Scientist: The target is Skt5p from Rhizophagus irregularis.

Target sequence: MKRKRTVEDEKLAFEHYEKVANKGYAMGLFNCAFELYQQAANLGHIISQNNLGVMYFNGDGVNKDYGRAFELYHKAANSGYKSAQYNLGNMYEYGKGIDKDINQAIYWYEKSAKQGNQYAQDKLEKLRKNN

Starting minibinder: MMTKEEAEELLEILEKKGRKFRENMEKVDPDSEKGREAWAQLSGGYIVAAEIIKELEEELEEE

Predicted structure:
Amino acid sequence: MKRKRTVEDEKLAFEHYEKVANKGYAMGLFNCAFELYQQAANLGHIISQNNLGVMYFNGDGVNKDYGRAFELYHKAANSGYKSAQYNLGNMYEYGKGIDKDINQAIYWYEKSAKQGNQYAQDKLEKLRKNN
Amino acid sequence: MMTKEEAEELLEILEKKGRKFRENMEKVDPDSEKGREAWAQLSGGYIVAAEIIKELEEELEEE
């Protein structure tokens, strides 16, 4: 099926988005994305909860706020989203938005790795060598 | 976890906003400085809407 939008239309829009993001028009670019992710996250969309968390983590279109990033990652990670589980593990590993806790980092990295997240697997290998 | 009702509500919102972004992109001169900024905002919104719509449609399997 390709009745509402063609693959070509979506590819073209994506290419323009990447061009503008690379030129540093970040604040204007992220306003629409932030509003959509906030609406979707409020309705329970898990991937949007994670992506809104990334925006708060980086300060993309909003002031950086590790506390809000942690809360959003935690919601998405508890719902089973492997990218959020990795992001949450990373926040525990480095103590961002929460006190550093390597045992919690390992816990969340293990959940993410079980779903095939290679970055989480690499982290676990490094952490296991230090134990 | 989203209910079916919440997912359908979000779909309606995103389809309406995505259509508006696309219509407004047709009114913008992408070669001017102001047009490039407007285009970036509108295309960014369109991309995000399309991605979420695609995922929600896949989750809303036919019964």

All structures and binding effects here are predicted from modelled interfaces, not measured.

What would you expect from substituting V to N at position 48, A to I at 49 and I to F at 53 in the binder?

Colleague: Expect much weaker binding, with no reliable placement on the target. All sit on the binder's second helix. V48 rests against the target's A33, L36 and Y37, a greasy patch that probably suits a polar amide poorly. A49 and I53 only graze the target, though their larger replacements may contribute too.

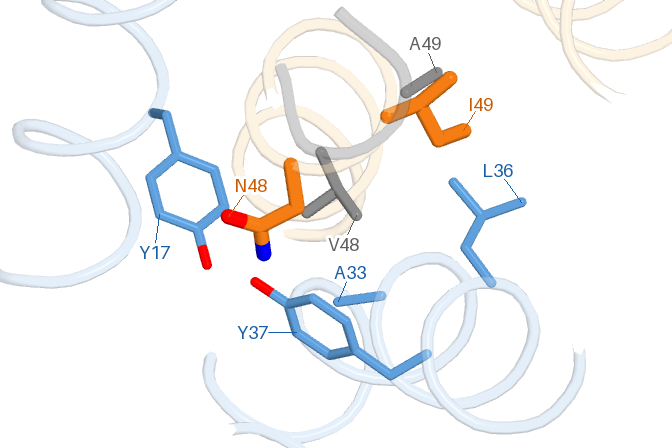
V to N at 48 and A to I at 49, overlaid on the earlier pose near Y17, A33, L36 and Y37, with old side chains gray, new ones orange and target residues blue. Each close-up shows one of several predicted models, with close polar atoms joined by dashes; the text counts only contacts that most of the models share.

Scientist: Could E to W at position 6, I to F at 47 and E to L at 55 boost binding?

Colleague: No, they likely reduce it sharply, and no convincing complex emerges. On the second helix, E55 hydrogen-bonds to the target's H45, which leucine's side chain cannot do, while I47 lies against the target's A13 and Y17. First-helix E6 hardly reaches the target. Added aromatic bulk could matter as much as the lost bond.

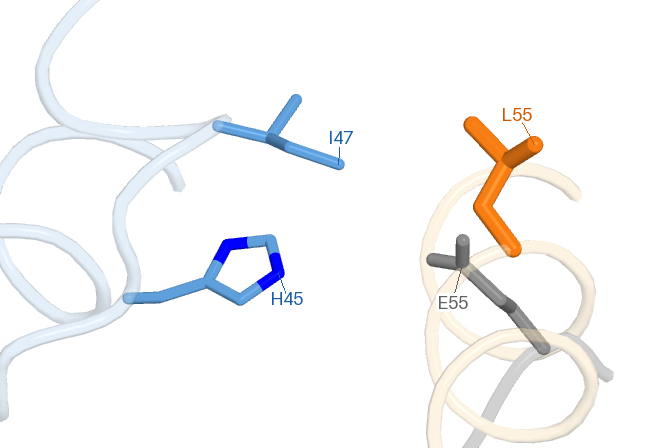
E to L at 55, beside the target's H45 and I47.

Scientist: Predict the consequence of F to Y at position 21, P to L at 30 and V to I at 48.

Colleague: Probably stronger engagement, making this the best design so far. First-helix Y21 keeps phenylalanine's contacts with the target's C32 and L36, and I48 covers valine's patch with an extra carbon. In the loop, L30 reaches the target's R5, D9 and A13, where proline had no lasting contact.

The binder shifts, pairing its K17 with the target's E35 but losing the salt bridge from its R22 to D9, and its W39 and Y46 leave the target's H16 and A13. Extra nonpolar packing may explain the gain, though no substitution can take sole credit.

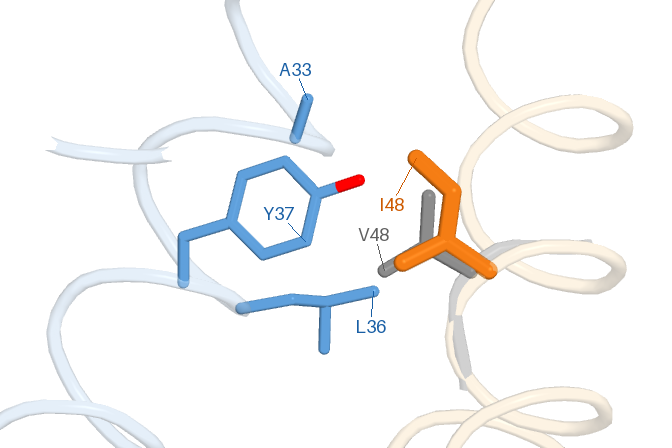
V to I at 48 by the target's A33, L36 and Y37, with the old binder overlaid on the new pose.

Scientist: Do K to W at position 17, L to Y at 42 and I to N at 48 make that design less effective?

Colleague: Yes, far less effective in the prediction, which finds no dependable pose. First-helix K17 lies on the target's L36 and pairs with E35, and tryptophan has no charge to offer. Second-helix L42 only brushes the target's C32. Asparagine at 48 again puts a polar group where hydrocarbon packed.

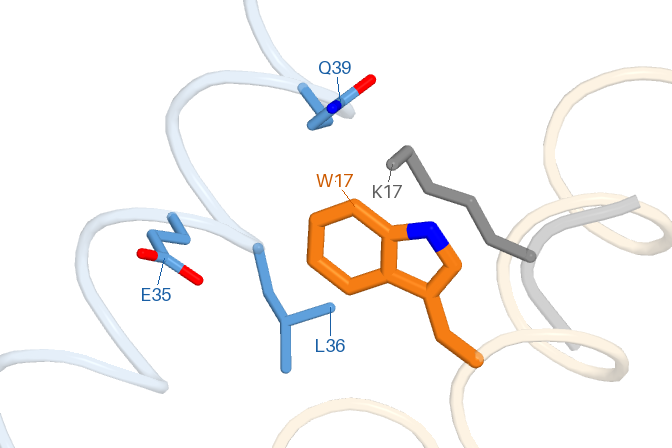
K to W at 17, near the target's E35, L36 and Q39.

Scientist: Does a candidate with L to S at position 10, R to T at 36 and Q to M at 41 show enhanced affinity?

Colleague: No, predicted affinity is greatly diminished, and the binding position becomes uncertain. First-helix L10 nestles against the target's A40, L43 and H45, a surface serine is probably too small and polar to cover. On the second helix, R36 leans on the target's H16 and Q41 on G28 and C32, so those contacts are at risk too.

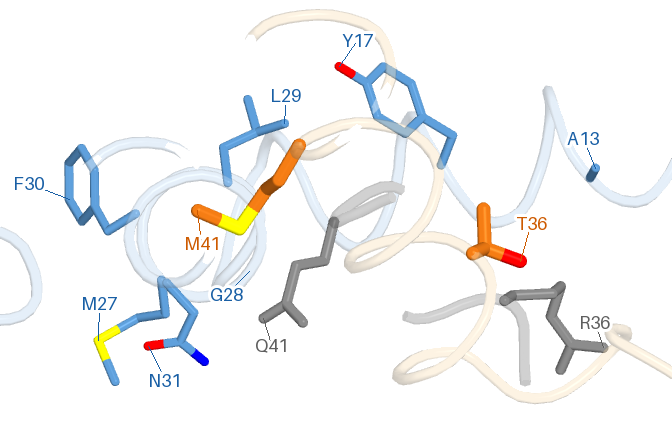
Q to M at 41 and R to T at 36, overlaid on the earlier pose near the target's A13, Y17 and M27 through N31.

Scientist: Do Q to N at position 41 and A to F at 49 reduce affinity?

Colleague: Yes, predicted affinity drops steeply, without a credible docked arrangement. Asparagine shortens the side chain meeting the target's G28 and C32. Phenylalanine adds a large ring where alanine just skims the target's L36. Lost reach or crowding could be responsible.

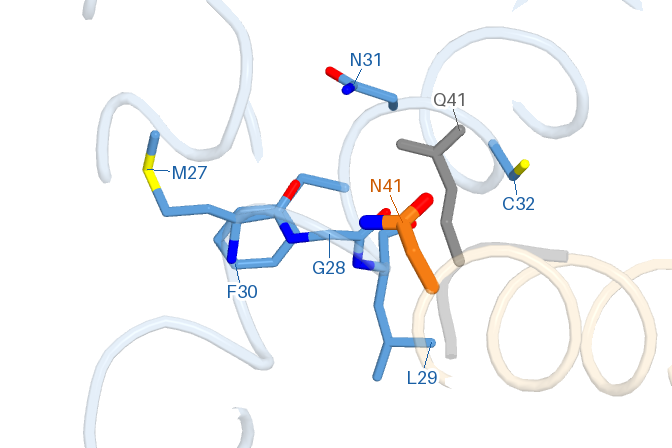
Q to N at 41, overlaid on the earlier pose beside the target's M27 through C32.

Scientist: What would you expect from E to Q at position 55 and L to V at 56?

Colleague: Expect stronger binding, so this becomes the best design so far. Late in the second helix, glutamate's hydrogen bond to the target's H45 gives way to glutamine lying against H45 and I47. V56 settles on H45, which leucine hardly met. The binder's A49 and I52 also gain packing with the target's L36 and A40, respectively. The helix may seat more snugly, and that hydrogen bond looks dispensable.

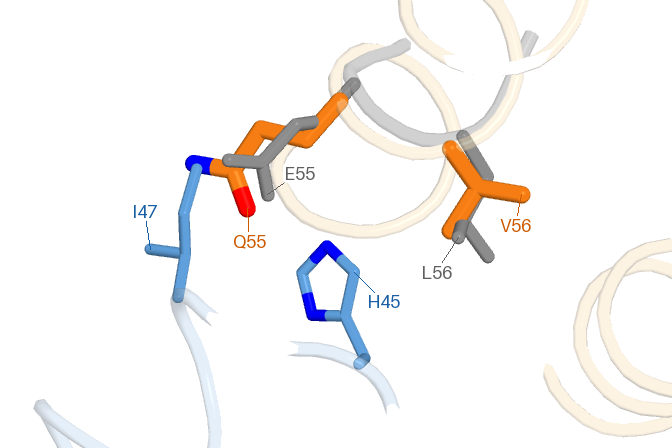
E to Q at 55 and L to V at 56 by the target's H45 and I47, with the old binder overlaid on the new pose.

Scientist: Could M to R at position 2, R to Y at 22 and V to F at 56 boost binding?

Colleague: No, they likely weaken it severely, leaving the pose unresolved. The binder's M2, in the opening loop, lies across the target's L43, G44 and H45, where a charge may be unwelcome. Phenylalanine may crowd H45 where valine fits. First-helix R22 has no consistent contact to lose.

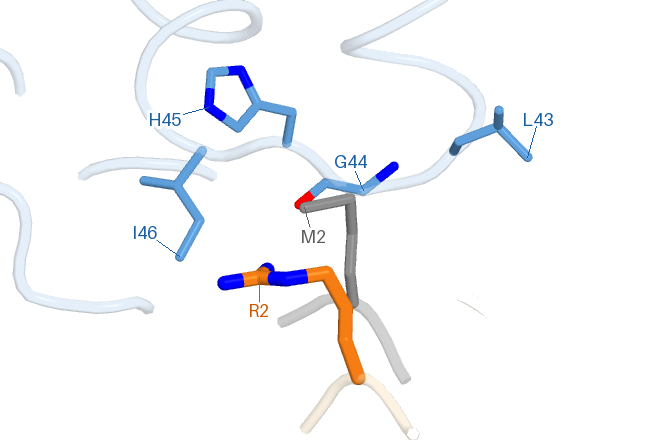
M to R at 2, overlaid on the earlier pose near the target's L43, G44, H45 and I46.

Scientist: Predict the consequence of E to I at position 37, I to F at 48 and E to K at 59.

Colleague: Probably weaker engagement. Along the second helix, I37 packs against the target's Y25, which glutamate only grazed, and K59 loses a faint touch on H45. F48 keeps the target's A33 and reaches L29 but abandons L36 and Y37. The binder's A49 and I52 also lose L36 and H45, respectively. That suggests the ring fits poorly despite being hydrophobic.

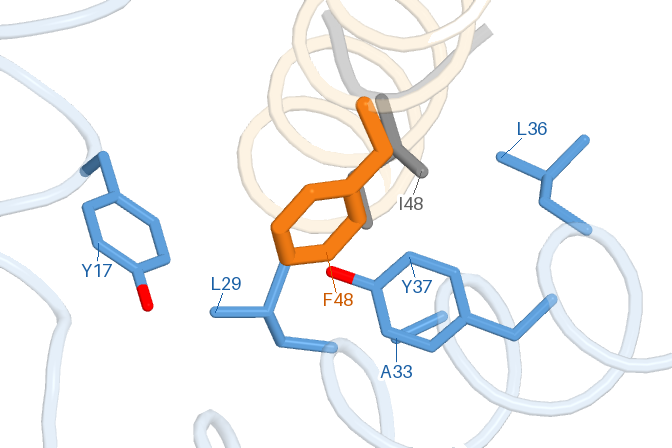
I to F at 48, among the target's Y17, L29, A33, L36 and Y37.

Scientist: Do E to S at position 6, G to D at 18 and E to D at 37 make the binder less effective?

Colleague: No, it is predicted to be about equally effective, so the best design so far stays. The pose shifts, with S6 now resting on the target's L43 and D37 losing a slight contact with Y25. First-helix position 18 makes no regular contact either way. These small peripheral changes may offset each other.

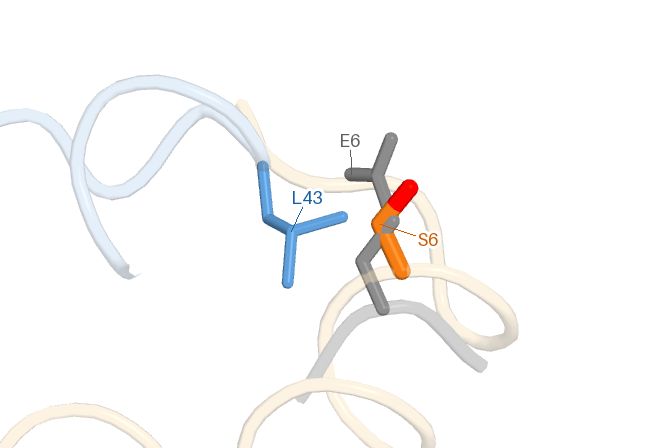
E to S at 6, next to the target's L43.

Scientist: Does a candidate with E to Y at position 6, L to K at 14 and R to L at 22 show enhanced affinity?

Colleague: No, modelled affinity is much diminished, with no trustworthy fit. On the first helix, E6 and L14 only brush the target's L43 and L36, and R22 has no stable partner. The contacts don't explain this, although lysine at 14 might disturb the binder's own packing.

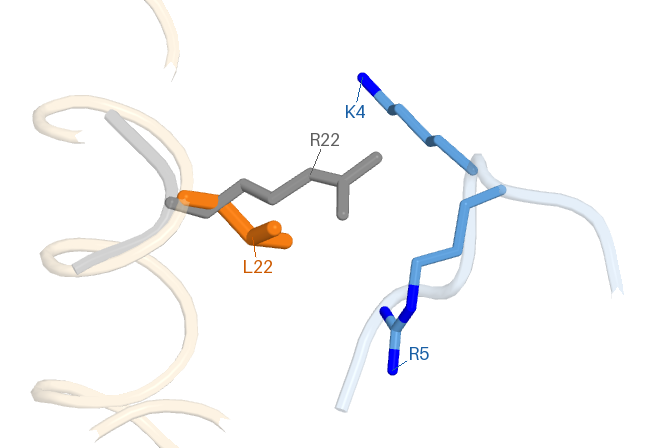
R to L at 22, overlaid on the earlier pose near the target's K4 and R5.

Scientist: Do E to V at position 6, E to W at 33 and I to L at 52 reduce affinity?

Colleague: Yes, affinity is expected to fall heavily, and the complex cannot be placed with confidence. Second-helix I52 sits among the target's L36, Y37, A40 and H45, whereas E6 and second-helix E33 make little or no contact. Leucine is similarly greasy but branches differently, so shape may matter, though the other substitutions cloud that inference.

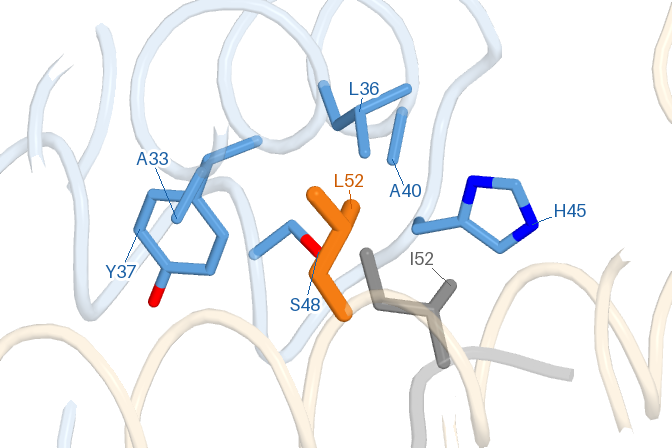
I to L at 52, among the target's A33, L36, Y37, A40, H45 and S48.

Scientist: What would you expect from I to S at position 48 and I to L at 53?

Colleague: Expect far weaker binding, with no well-defined pose. I53 has no persistent target contact, so suspicion falls on position 48. Serine would leave the target's A33, L36 and Y37 poorly covered, consistent with the asparagine candidates.

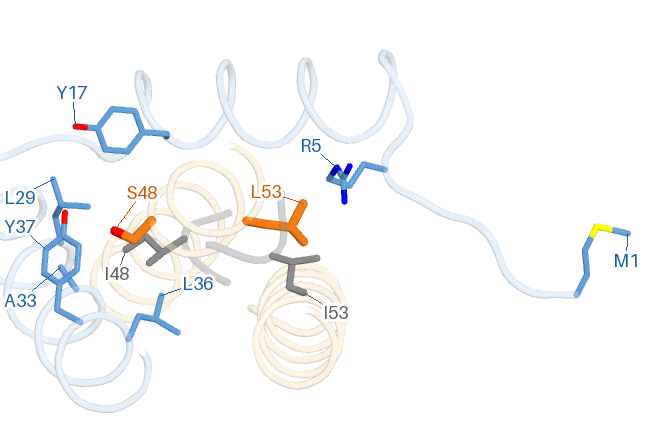
I to S at 48 and I to L at 53, with the target's M1, R5, Y17, L29, A33, L36 and Y37.

Scientist: Could L to F at position 10, Y to D at 21 and R to E at 22 boost binding?

Colleague: No, they likely reduce it greatly, and the docking is left in doubt. Phenylalanine may be too bulky for leucine's place by the target's A40, L43 and H45. Aspartate replaces a ring lying on the target's L36 with a charge. R22 has no regular partner, but reversing its charge makes this stretch more acidic still.

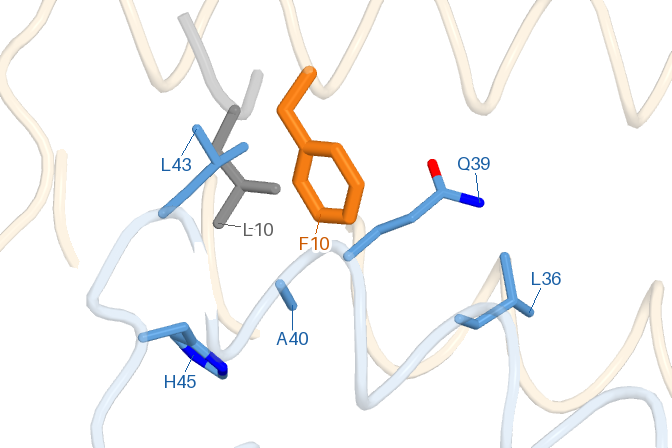
L to F at 10, near the target's L36, Q39, A40, L43 and H45.

Scientist: Predict the consequence of M to S at position 1, G to A at 18 and Q to I at 41.

Colleague: Probably stronger engagement, and this is now the best design so far. Q41 hydrogen-bonded to the backbone of the target's G28 and packed there and on L29 and C32. With the pose shifted, I41 lies against G28 and Y25, and the binder's A40 joins it on Y25. At the binder's tip, S1 only skims the target's G44, I46 and S79, where methionine rested on I46. A18 makes no steady contact but may stabilize its helix. Covering the tyrosine ring plausibly helps, though that effect isn't isolated.

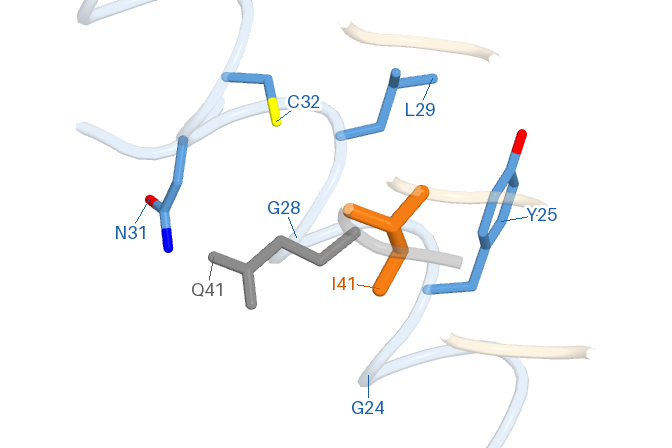
Q to I at 41, near the target's G24, Y25, G28, L29, N31 and C32.

Scientist: Do E to Q at position 6, E to V at 37 and G to A at 45 make that design less effective?

Colleague: Yes, it is predicted to be less effective. Q6 and second-helix A45 firm up light contacts with the target's L43 and C32, respectively, while V37 merely grazes the target's A21, G24 and Y25. The binder's Y21 moves from C32 to L36. Perhaps the new methyl at 45 displaces it, but the contacts don't clearly explain the decline.

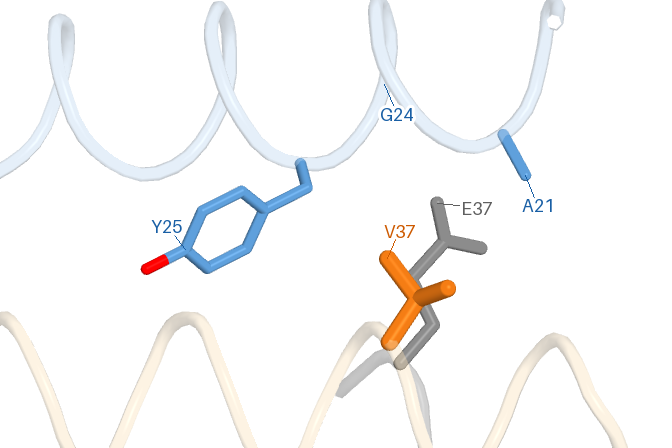
E to V at 37, near the target's A21, G24 and Y25.

Scientist: Which design is best overall?

Colleague: The one carrying S1, A18, Y21, L30, I41, I48, Q55 and V56. Its modelled interface is confident, and its predicted binding is far better than the starting design's.

Final sequence: SMTKEEAEELLEILEKKARKYRENMEKVDLDSEKGREAWAILSGGYIIAAEIIKQVEEELEEE

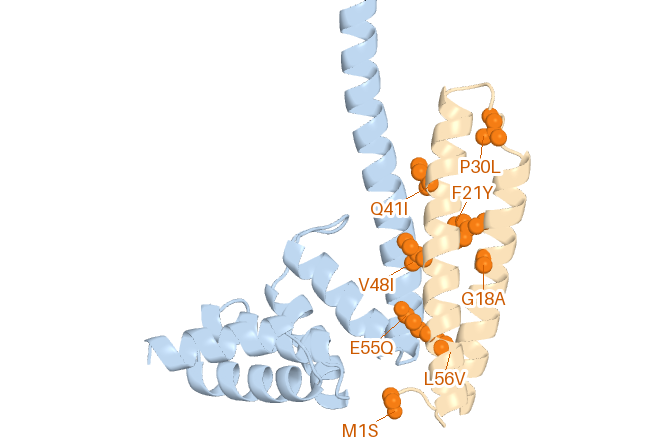
The final complex, with the target pale blue, the binder pale orange and side chains that differ from the start as orange spheres.

Scientist: What does this target want from a binder?

Colleague: The predictions favor closely fitted, mostly nonpolar packing. At the center, they favor binder isoleucines at 48 and 52 over the target's A33, L36, Y37, A40 and H45, with a small alanine at 49. On one side, the binder's M2, E9 and L10 cover the target's L43, while Q55 and compact V56 meet H45. On the other, the binder's A40 and I41 cover the target's Y25, and aromatic Y21 meets C32.

They disfavor polar or aromatic residues at binder position 48, most consistently. They also argue against extra bulk at 49 or 56, replacing L10 or I52, and new charges at 2 or 21. Those warnings are tentative, because every candidate combines substitutions.